Nanobody mutations against a 4a-hydroxytetrahydrobiopterin dehydratase

Target, 4a-hydroxytetrahydrobiopterin dehydratase from Burkholderiales: MNAPHTSCDQHARVPVLDITAIATHLNRVPQWKIEDERLTRSFHFSTAAEAAVFVNRVAAMAESCNHHPRVDWWKRDVTLELYTHKSNGLTVRDFEFAETCDPLSEAIA

Starting nanobody binder, numbered sequentially along the chain: DVQLVESGGGLVQPGGSLRLSCAASESTIKGYIMAWYRQGPGEQRELVAVITATAQPLYADSVKGRFTISRDNAKNMVYLLMSNLRPEDTAVYYCNRLGGEPWGQGTQVTVSS

This is the structural model for those sequences.
Amino acid sequence: MNAPHTSCDQHARVPVLDITAIATHLNRVPQWKIEDERLTRSFHFSTAAEAAVFVNRVAAMAESCNHHPRVDWWKRDVTLELYTHKSNGLTVRDFEFAETCDPLSEAIA
Amino acid sequence: DVQLVESGGGLVQPGGSLRLSCAASESTIKGYIMAWYRQGPGEQRELVAVITATAQPLYADSVKGRFTISRDNAKNMVYLLMSNLRPEDTAVYYCNRLGGEPWGQGTQVTVSS
Repeated sequence: MNAPHTSCDQHARVPVLDITAIATHLNRVPQWKIEDERLTRSFHFSTAAEAAVFVNRVAAMAESCNHHPRVDWWKRDVTLELYTHKSNGLTVRDFEFAETCDPLSEAIA
Repeated sequence: DVQLVESGGGLVQPGGSLRLSCAASESTIKGYIMAWYRQGPGEQRELVAVITATAQPLYADSVKGRFTISRDNAKNMVYLLMSNLRPEDTAVYYCNRLGGEPWGQGTQVTVSS
């Protein structure tokens, strides 16, 4: 497999985004929303096997980046919640993770 | 080249409410992040609230819980409902696309006893 891999920046702390930056990032990930101060999206797959593939890819990326979403998987549905606990808020790391999840979910068929 | 006209300002007592309107012409607001700013006497213009293209609102800490931003893309309108107004909310209020120019004339809100 010759596909490039994305590696997250693992700096110890990243600044919390202000509302201007949050709004700008949200506009680029329109299927994500802020819910309870978390960046959240639910993904629906045609089969549970496809959902499992997605969960595994998310888990691998989370380990590589040391940035771990909350993952709720039920049958064919997966919900991700993103937050940067080290910074006590939303950061670019949350949005970068979200931006990667969207095309990753679309590549699973 | 969007033209923005703010309205709905006025004189109000502390604790009162006002609803500001922003009418866009020439171009649609659909797809754009829209924002309300304000500029008090002798102050820099500051961001008050934003609303994303999918209508998700975000607020400055100073107005959170008191102000509500909304949009109606079909009417090309953005609104700011201001509740529990305080003297420090006195300002000229402007609407724009986030980071956009030019600015309209704004609408004056004066909160005074």

Every structure and outcome reported here rests on a computer prediction of the interface, and none is measured.

1. Problem: How do the binder mutations Gly31Arg in CDR1 and Ala53Tyr in CDR2 compare with the starting design, the first incumbent? Solution: The variant ranks far lower, with no reliable binding pose. In the incumbent, Gly31 grazes Asn27 on a target helix, and the backbone of Ala53 hydrogen-bonds to that same residue. Two much larger side chains may crowd this close approach.

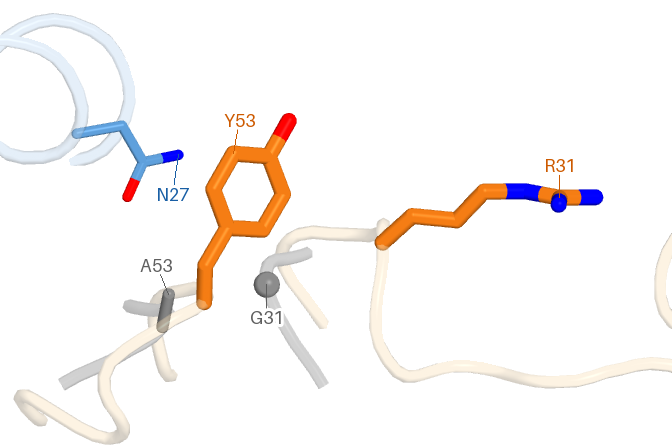
Ala53Tyr and Gly31Arg near target Asn27, with old side chains gray, new ones orange and target residues blue. Each close-up shows one of several predicted models, with close polar atoms joined by dashes; only those that persist from model to model count as bonds in the text.

2. Problem: What follows from Val50Ala, Thr52Ala, Ala53Leu and Leu58Tyr, all in CDR2? Solution: The design ranks far lower and cannot be placed with confidence. Binder Val50, Thr52 and Leu58 normally surround target Ala23, with Thr52 also reaching Leu26 and Leu58 reaching Ile19 and Ile22. Shrinking two side chains and enlarging two others probably spoils the fit to this nonpolar helix face.

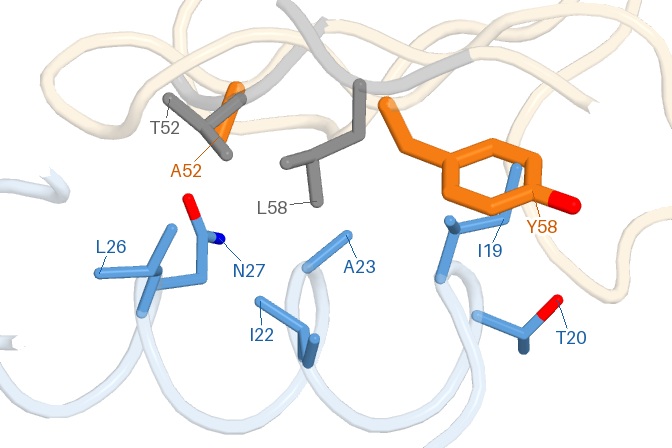
Leu58Tyr and Thr52Ala laid onto the earlier pose, near target Ile19, Ile22, Ala23 and Leu26.

3. Problem: Where do Ile33Thr, Thr54Val, Gln56Met and Leu58Asn leave the design? Solution: It ranks far lower, and its pose is uncertain. Binder Ile33, in CDR1, rests on target Ala23 and Asn27, while Gln56 hydrogen-bonds to the target backbone at Trp32 and Ile34. Methionine lacks the amide for those bonds, and polar residues at 33 and 58 likely suit the helix less well. Thr54 only brushes target Pro30.

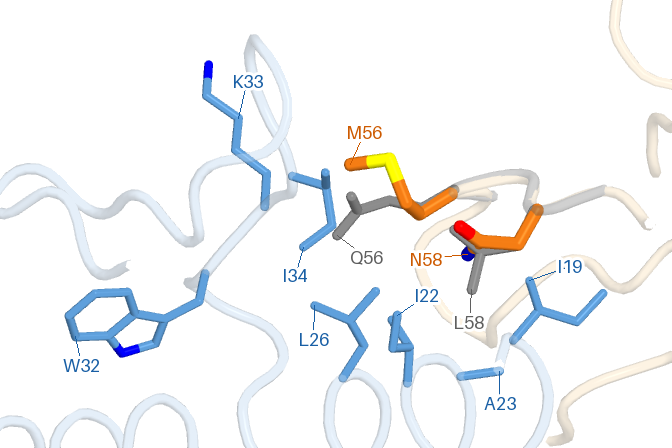
Leu58Asn and Gln56Met on the earlier pose, with target Ile19, Ala23, Trp32 and Ile34.

4. Problem: What is the effect of Gly31Leu, Ile33Leu, Tyr59Phe and Leu98Thr? Solution: This set ranks far lower, yielding no dependable pose. Leu98, in the binder's CDR3, lies against target Thr20, and Tyr59 just skims target Ile19. Threonine shortens the reach of position 98, and the two new leucines reshape the surface facing target Asn27. Any of the four could be responsible.

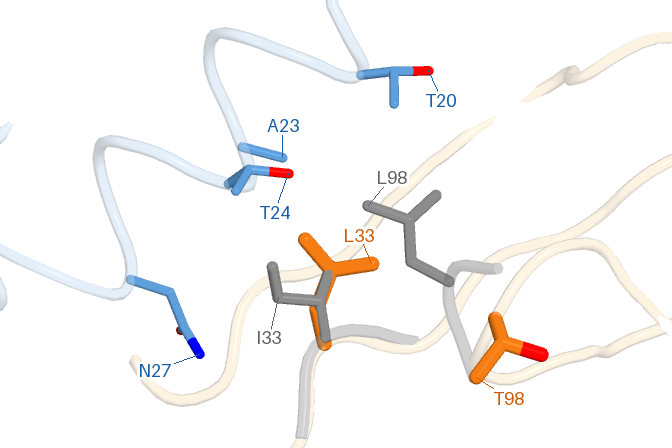
Ile33Leu and Leu98Thr on the earlier pose, beside target Thr20, Ala23 and Asn27.

5. Problem: How does the binder respond to Gln56Arg with Leu58Ser? Solution: Far lower is where it ranks, without a settled pose. Gln56 leans on target Lys33 between its two backbone partners, so arginine would bring one positive charge near another. Serine would also remove most of the nonpolar surface that Leu58 offers the helix. Both explanations are plausible.

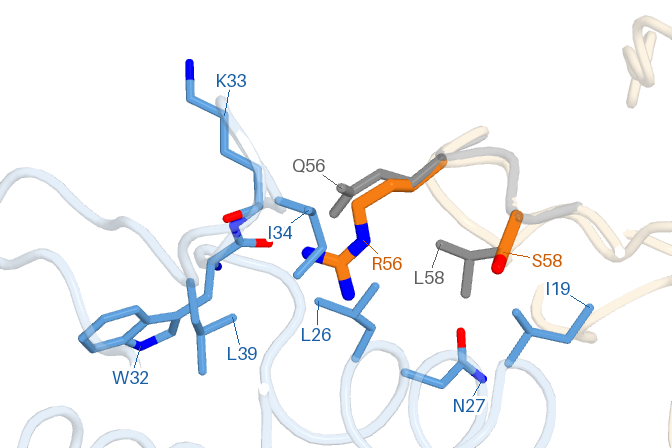
Leu58Ser and Gln56Arg on the earlier pose, with target Ile19, Trp32, Lys33 and Ile34.

6. Problem: What happens with the neighbouring CDR2 mutations Ala53Thr and Thr54Asn? Solution: The pair ranks higher and becomes the incumbent. Thr53 keeps the backbone hydrogen bond to target Asn27 and adds one through its hydroxyl. Asn54 turns a glancing contact with Pro30, in a target loop, into a hydrogen bond to its backbone. Short polar side chains appear to suit this edge of the site, though their separate contributions are unknown.

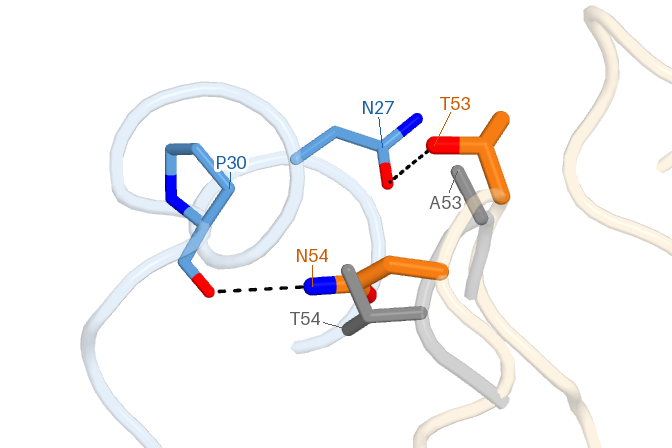
Ala53Thr and Thr54Asn beside target Asn27 and Pro30.

7. Problem: How do Thr53Asn, Asn54His, Leu58Val and Leu98Val fare? Solution: Together they rank far lower, and no trustworthy pose emerges. The first two alter the side chains bonded to target Asn27 and Pro30. In this incumbent, Leu58 covers target Ile22, Ala23 and Leu26, and Leu98 covers Thr20. Valine is also nonpolar but may be too short for either job.

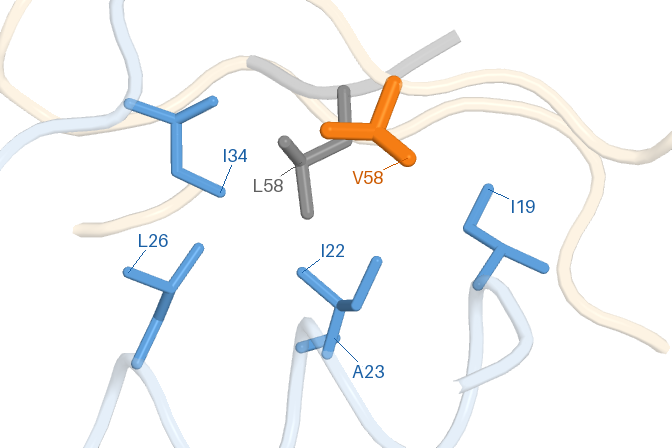
Leu58Val with target Ile19, Ile22, Ala23, Leu26 and Ile34.

8. Problem: What do Thr52Tyr and Leu58Met do? Solution: The variant ranks far lower, with its placement in doubt. Binder Thr52 and Leu58 both sit against target Ala23 and Leu26. A tyrosine ring may not fit so close to the helix, and flexible methionine may fill leucine's space less snugly.

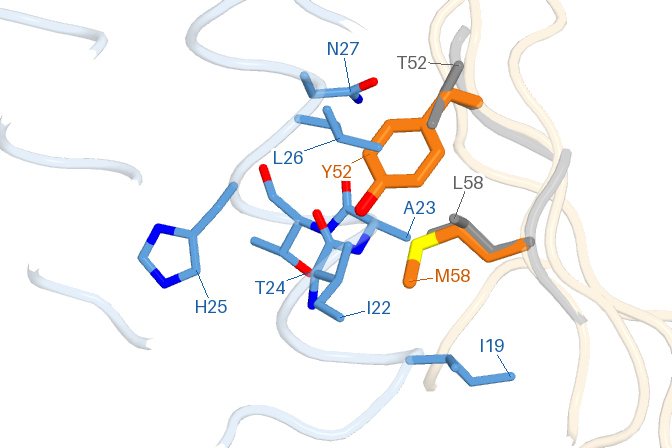
Leu58Met and Thr52Tyr on the earlier pose, along the target helix including Ile22, Ala23 and Leu26.

9. Problem: What results from Val50Ala with Leu98Asp? Solution: These mutations rank far lower and leave the pose unresolved. Alanine would withdraw from the contact Val50 makes with target Ala23. Aspartate puts a charge where Leu98 meets target Thr20, and shielding that charge from water could be costly.

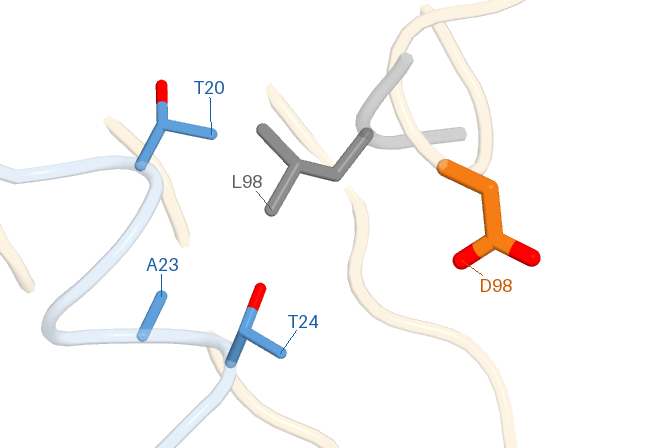
Leu98Asp on the earlier pose, near target Thr20, Ala23 and Thr24.

10. Problem: How does the combination of Ile33Trp, Thr53Ser, Leu58Arg and Leu98Tyr compare? Solution: It ranks far lower, with no convincing pose. Serine retains a hydroxyl that could bond to target Asn27. The other mutations look more disruptive, placing large rings where the binder meets target Ala23 and Thr20, and a charge against target Ile22 and Leu26.

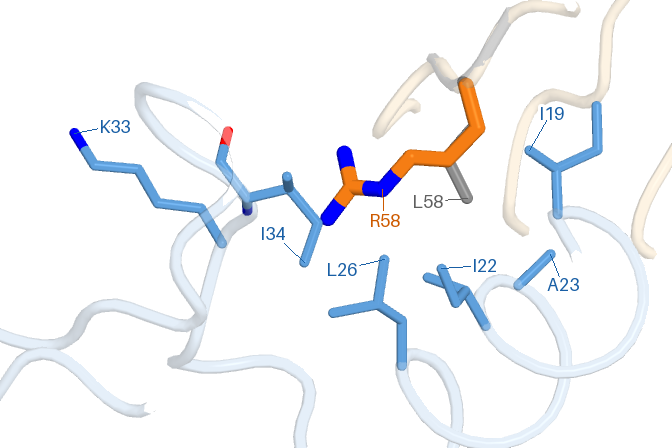
Leu58Arg on the earlier pose, among target Ile19, Ile22, Ala23, Leu26 and Ile34.

11. Problem: What comes of Val50Lys and Thr52Phe? Solution: The resulting design ranks far lower and has no well-defined pose. Both original side chains touch target Ala23, whose small methyl group lets the binder come close. A long charged lysine and a rigid phenyl ring probably cannot share that space.

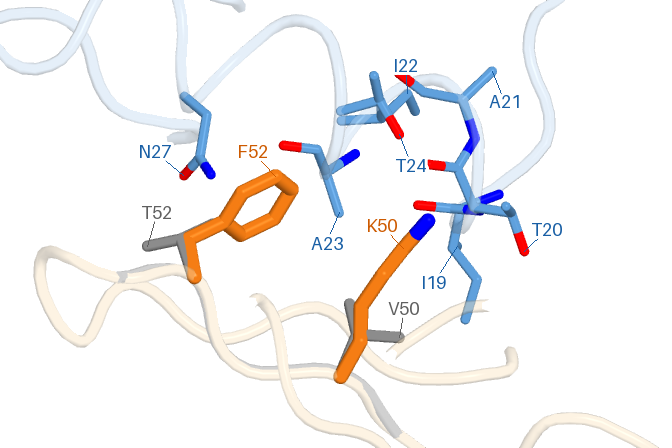
Thr52Phe and Val50Lys on the earlier pose, near target Ile19, Thr20, Ala23 and Asn27.

12. Problem: Where does a binder with Thr52Ser, Gln56Tyr, Leu58Pro and Tyr59Leu rank? Solution: It ranks far lower, and the prediction finds no firm placement. Tyrosine is unlikely to reproduce the bonds from Gln56 to the backbone of target Trp32 and Ile34. Serine and proline offer the target helix less surface than Thr52 and Leu58, and proline may also distort the binder's backbone.

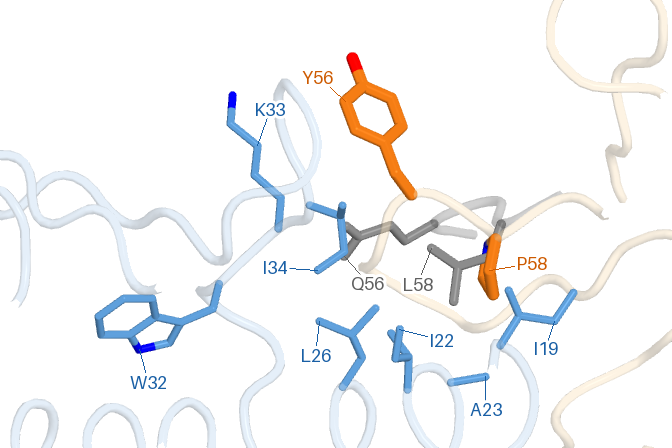
Leu58Pro and Gln56Tyr on the earlier pose, with target Ile22, Leu26, Trp32 and Ile34.

13. Problem: What is the outcome of Thr53His with Asn54Met? Solution: The two rank far lower, giving no credible pose. Histidine replaces the small hydroxyl-bearing side chain at target Asn27 with a ring, and methionine cannot donate the hydrogen bond that Asn54 gives the target's Pro30 backbone. Crowding and lost bonding may both contribute.

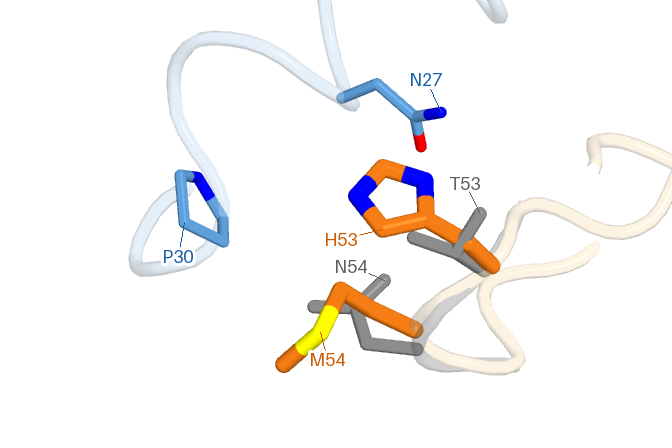
Thr53His and Asn54Met on the earlier pose, beside target Asn27 and Pro30.

14. Problem: How do Tyr32Phe in CDR1 and Thr53Ser in CDR2 perform? Solution: This variant ranks higher, so both mutations carry forward. Ser53 makes the same backbone and side-chain hydrogen bonds to target Asn27 as threonine. Binder position 32 has no consistent target contact before or after. The contacts do not explain the gain.

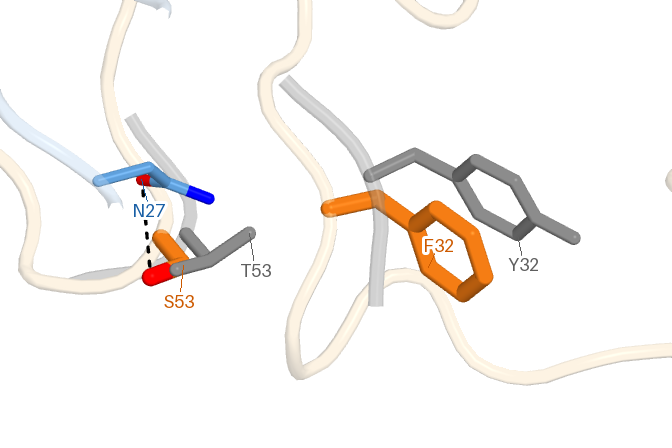
Thr53Ser and Tyr32Phe, with target Asn27.

15. Problem: What changes with Thr52Ile, Ser53Thr, Ala55Glu and Gly99Gln? Solution: The design ranks higher and takes over as incumbent. Ile52 keeps the contacts with target Ala23 and Leu26 and extends to Asn27. Thr53 preserves the hydrogen bonds to Asn27 and now also nestles against it. Gln99, in CDR3, reaches target Thr20, where glycine makes no lasting contact, and Leu58 regains target Ile19. Position 55 still has no regular partner. Fuller coverage of the helix is a likely cause, but no single mutation can take the credit.

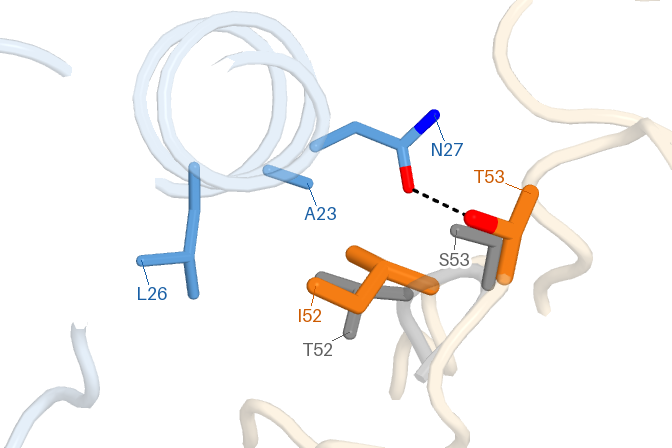
Thr52Ile and Ser53Thr with target Ala23, Leu26 and Asn27.

16. Problem: What do Thr53Gly and Tyr59Phe bring? Solution: The variant ranks far lower than the incumbent. Gly53 loses all consistent contact with target Asn27, even the backbone bond that alanine, serine and threonine each make. Phe59 skims target Ile19 just as tyrosine does. This points toward position 53, where glycine may loosen the loop, although Tyr59Phe is not tested alone.

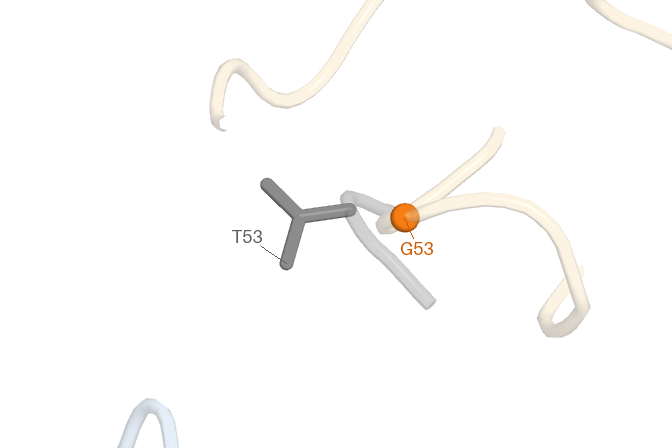
Thr53Gly with the old binder laid onto the new pose, and no target residue close enough to be drawn.

17. Problem: How do Ile52Thr, Thr53Ala, Asn54Ala and Gln99Glu affect the ranking? Solution: The combination ranks lower. Of the three target residues that Ile52 touches, Thr52 holds only Leu26. Ala53 retains just its backbone bond to target Asn27, and Ala54 brushes Asn27 and Pro30 without a hydrogen bond. Glu99 still meets target Thr20, so the thinner CDR2 contacts are the likelier cause.

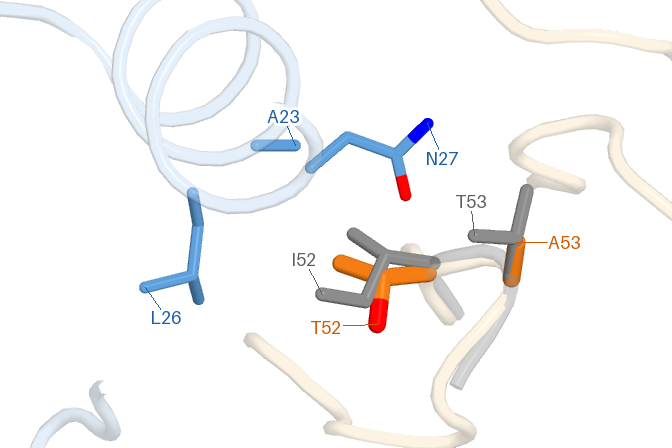
Ile52Thr and Thr53Ala near target Ala23, Leu26 and Asn27.

18. Problem: What about Ile52Thr, Thr53Ser, Asn54Gly and Gln99Glu? Solution: This set also ranks lower. Ser53 keeps its hydrogen bonds to target Asn27 but lacks threonine's extra packing. Thr52 again touches only target Leu26, Gly54 loses hold of Pro30, and Glu99 stays on Thr20. A hydroxyl at 53 is evidently not enough to offset the other mutations.

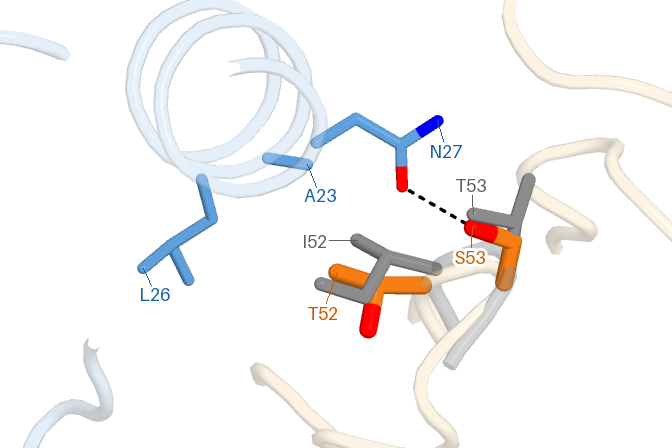
Ile52Thr and Thr53Ser near target Ala23, Leu26 and Asn27.

19. Problem: What follows from Ile52Gln with Gln56Leu? Solution: The variant ranks lower, and the binder shifts on the target. Gln52 leaves the helix for the target strand, lying against Ile34 and hydrogen-bonding to its backbone. Leu56 gives up glutamine's bonds to target Trp32 and Ile34 and its contacts with Leu26 and Lys33, touching Glu35 instead. Binder Ile33 moves from target Ala23 and Asn27 to Leu26, and Val50 loses Ala23. New contacts from Asn54 to target Lys33 and from Leu98 to target Ala23 apparently do not compensate.

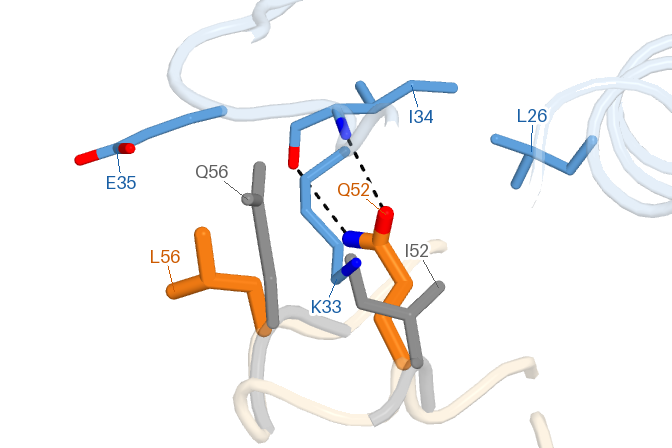
Ile52Gln and Gln56Leu with the old binder laid onto the new pose, near target Leu26, Lys33, Ile34 and Glu35.

The best design overall is the incumbent from trial 15: DVQLVESGGGLVQPGGSLRLSCAASESTIKGFIMAWYRQGPGEQRELVAVIITNEQPLYADSVKGRFTISRDNAKNMVYLLMSNLRPEDTAVYYCNRLQGEPWGQGTQVTVSS

It differs from the start by Tyr32Phe, Thr52Ile, Ala53Thr, Thr54Asn, Ala55Glu and Gly99Gln. It ranks far higher than the starting design, and its interface is predicted with confidence.

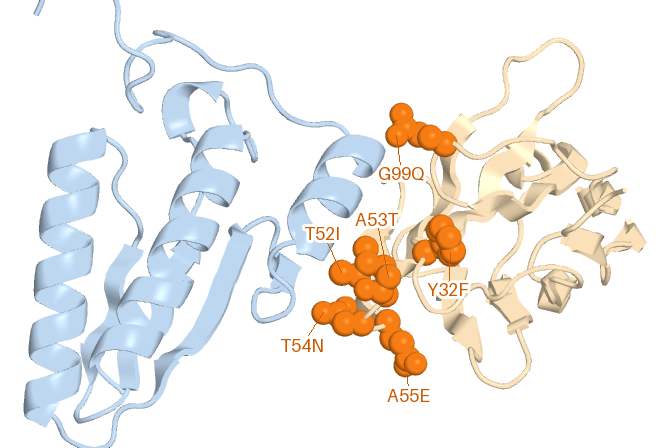
The whole final complex, with the target pale blue, the binder pale orange and side chains that differ from the start as orange spheres.

The predictions favor a binder that covers the target helix from Ile19 to Asn27 with medium-sized aliphatic side chains. Binder Ile33, Val50, Ile52 and Leu58 enclose target Ala23, while framework Leu47 meets Ile19, and Leu98 and Gln99 meet Thr20. Leu58 reaches across target Ile19, Ile22, Ala23, Leu26 and Ile34, and every variant replacing it ranks far lower, though always with other mutations present.

Beside that patch, the predictions favor precise hydrogen bonding: threonine or serine at binder position 53 for target Asn27, asparagine at 54 for the Pro30 backbone, and glutamine at 56 for the Trp32 and Ile34 backbone. Binder Phe32 and Glu55 have no evident role at the interface. The mutations to avoid, judging from these combined trials, are aromatic or charged residues at 33, 50, 52, 58 and 98, smaller side chains at those positions, glycine or anything bulky at 53, and loss of the amides at 54 and 56.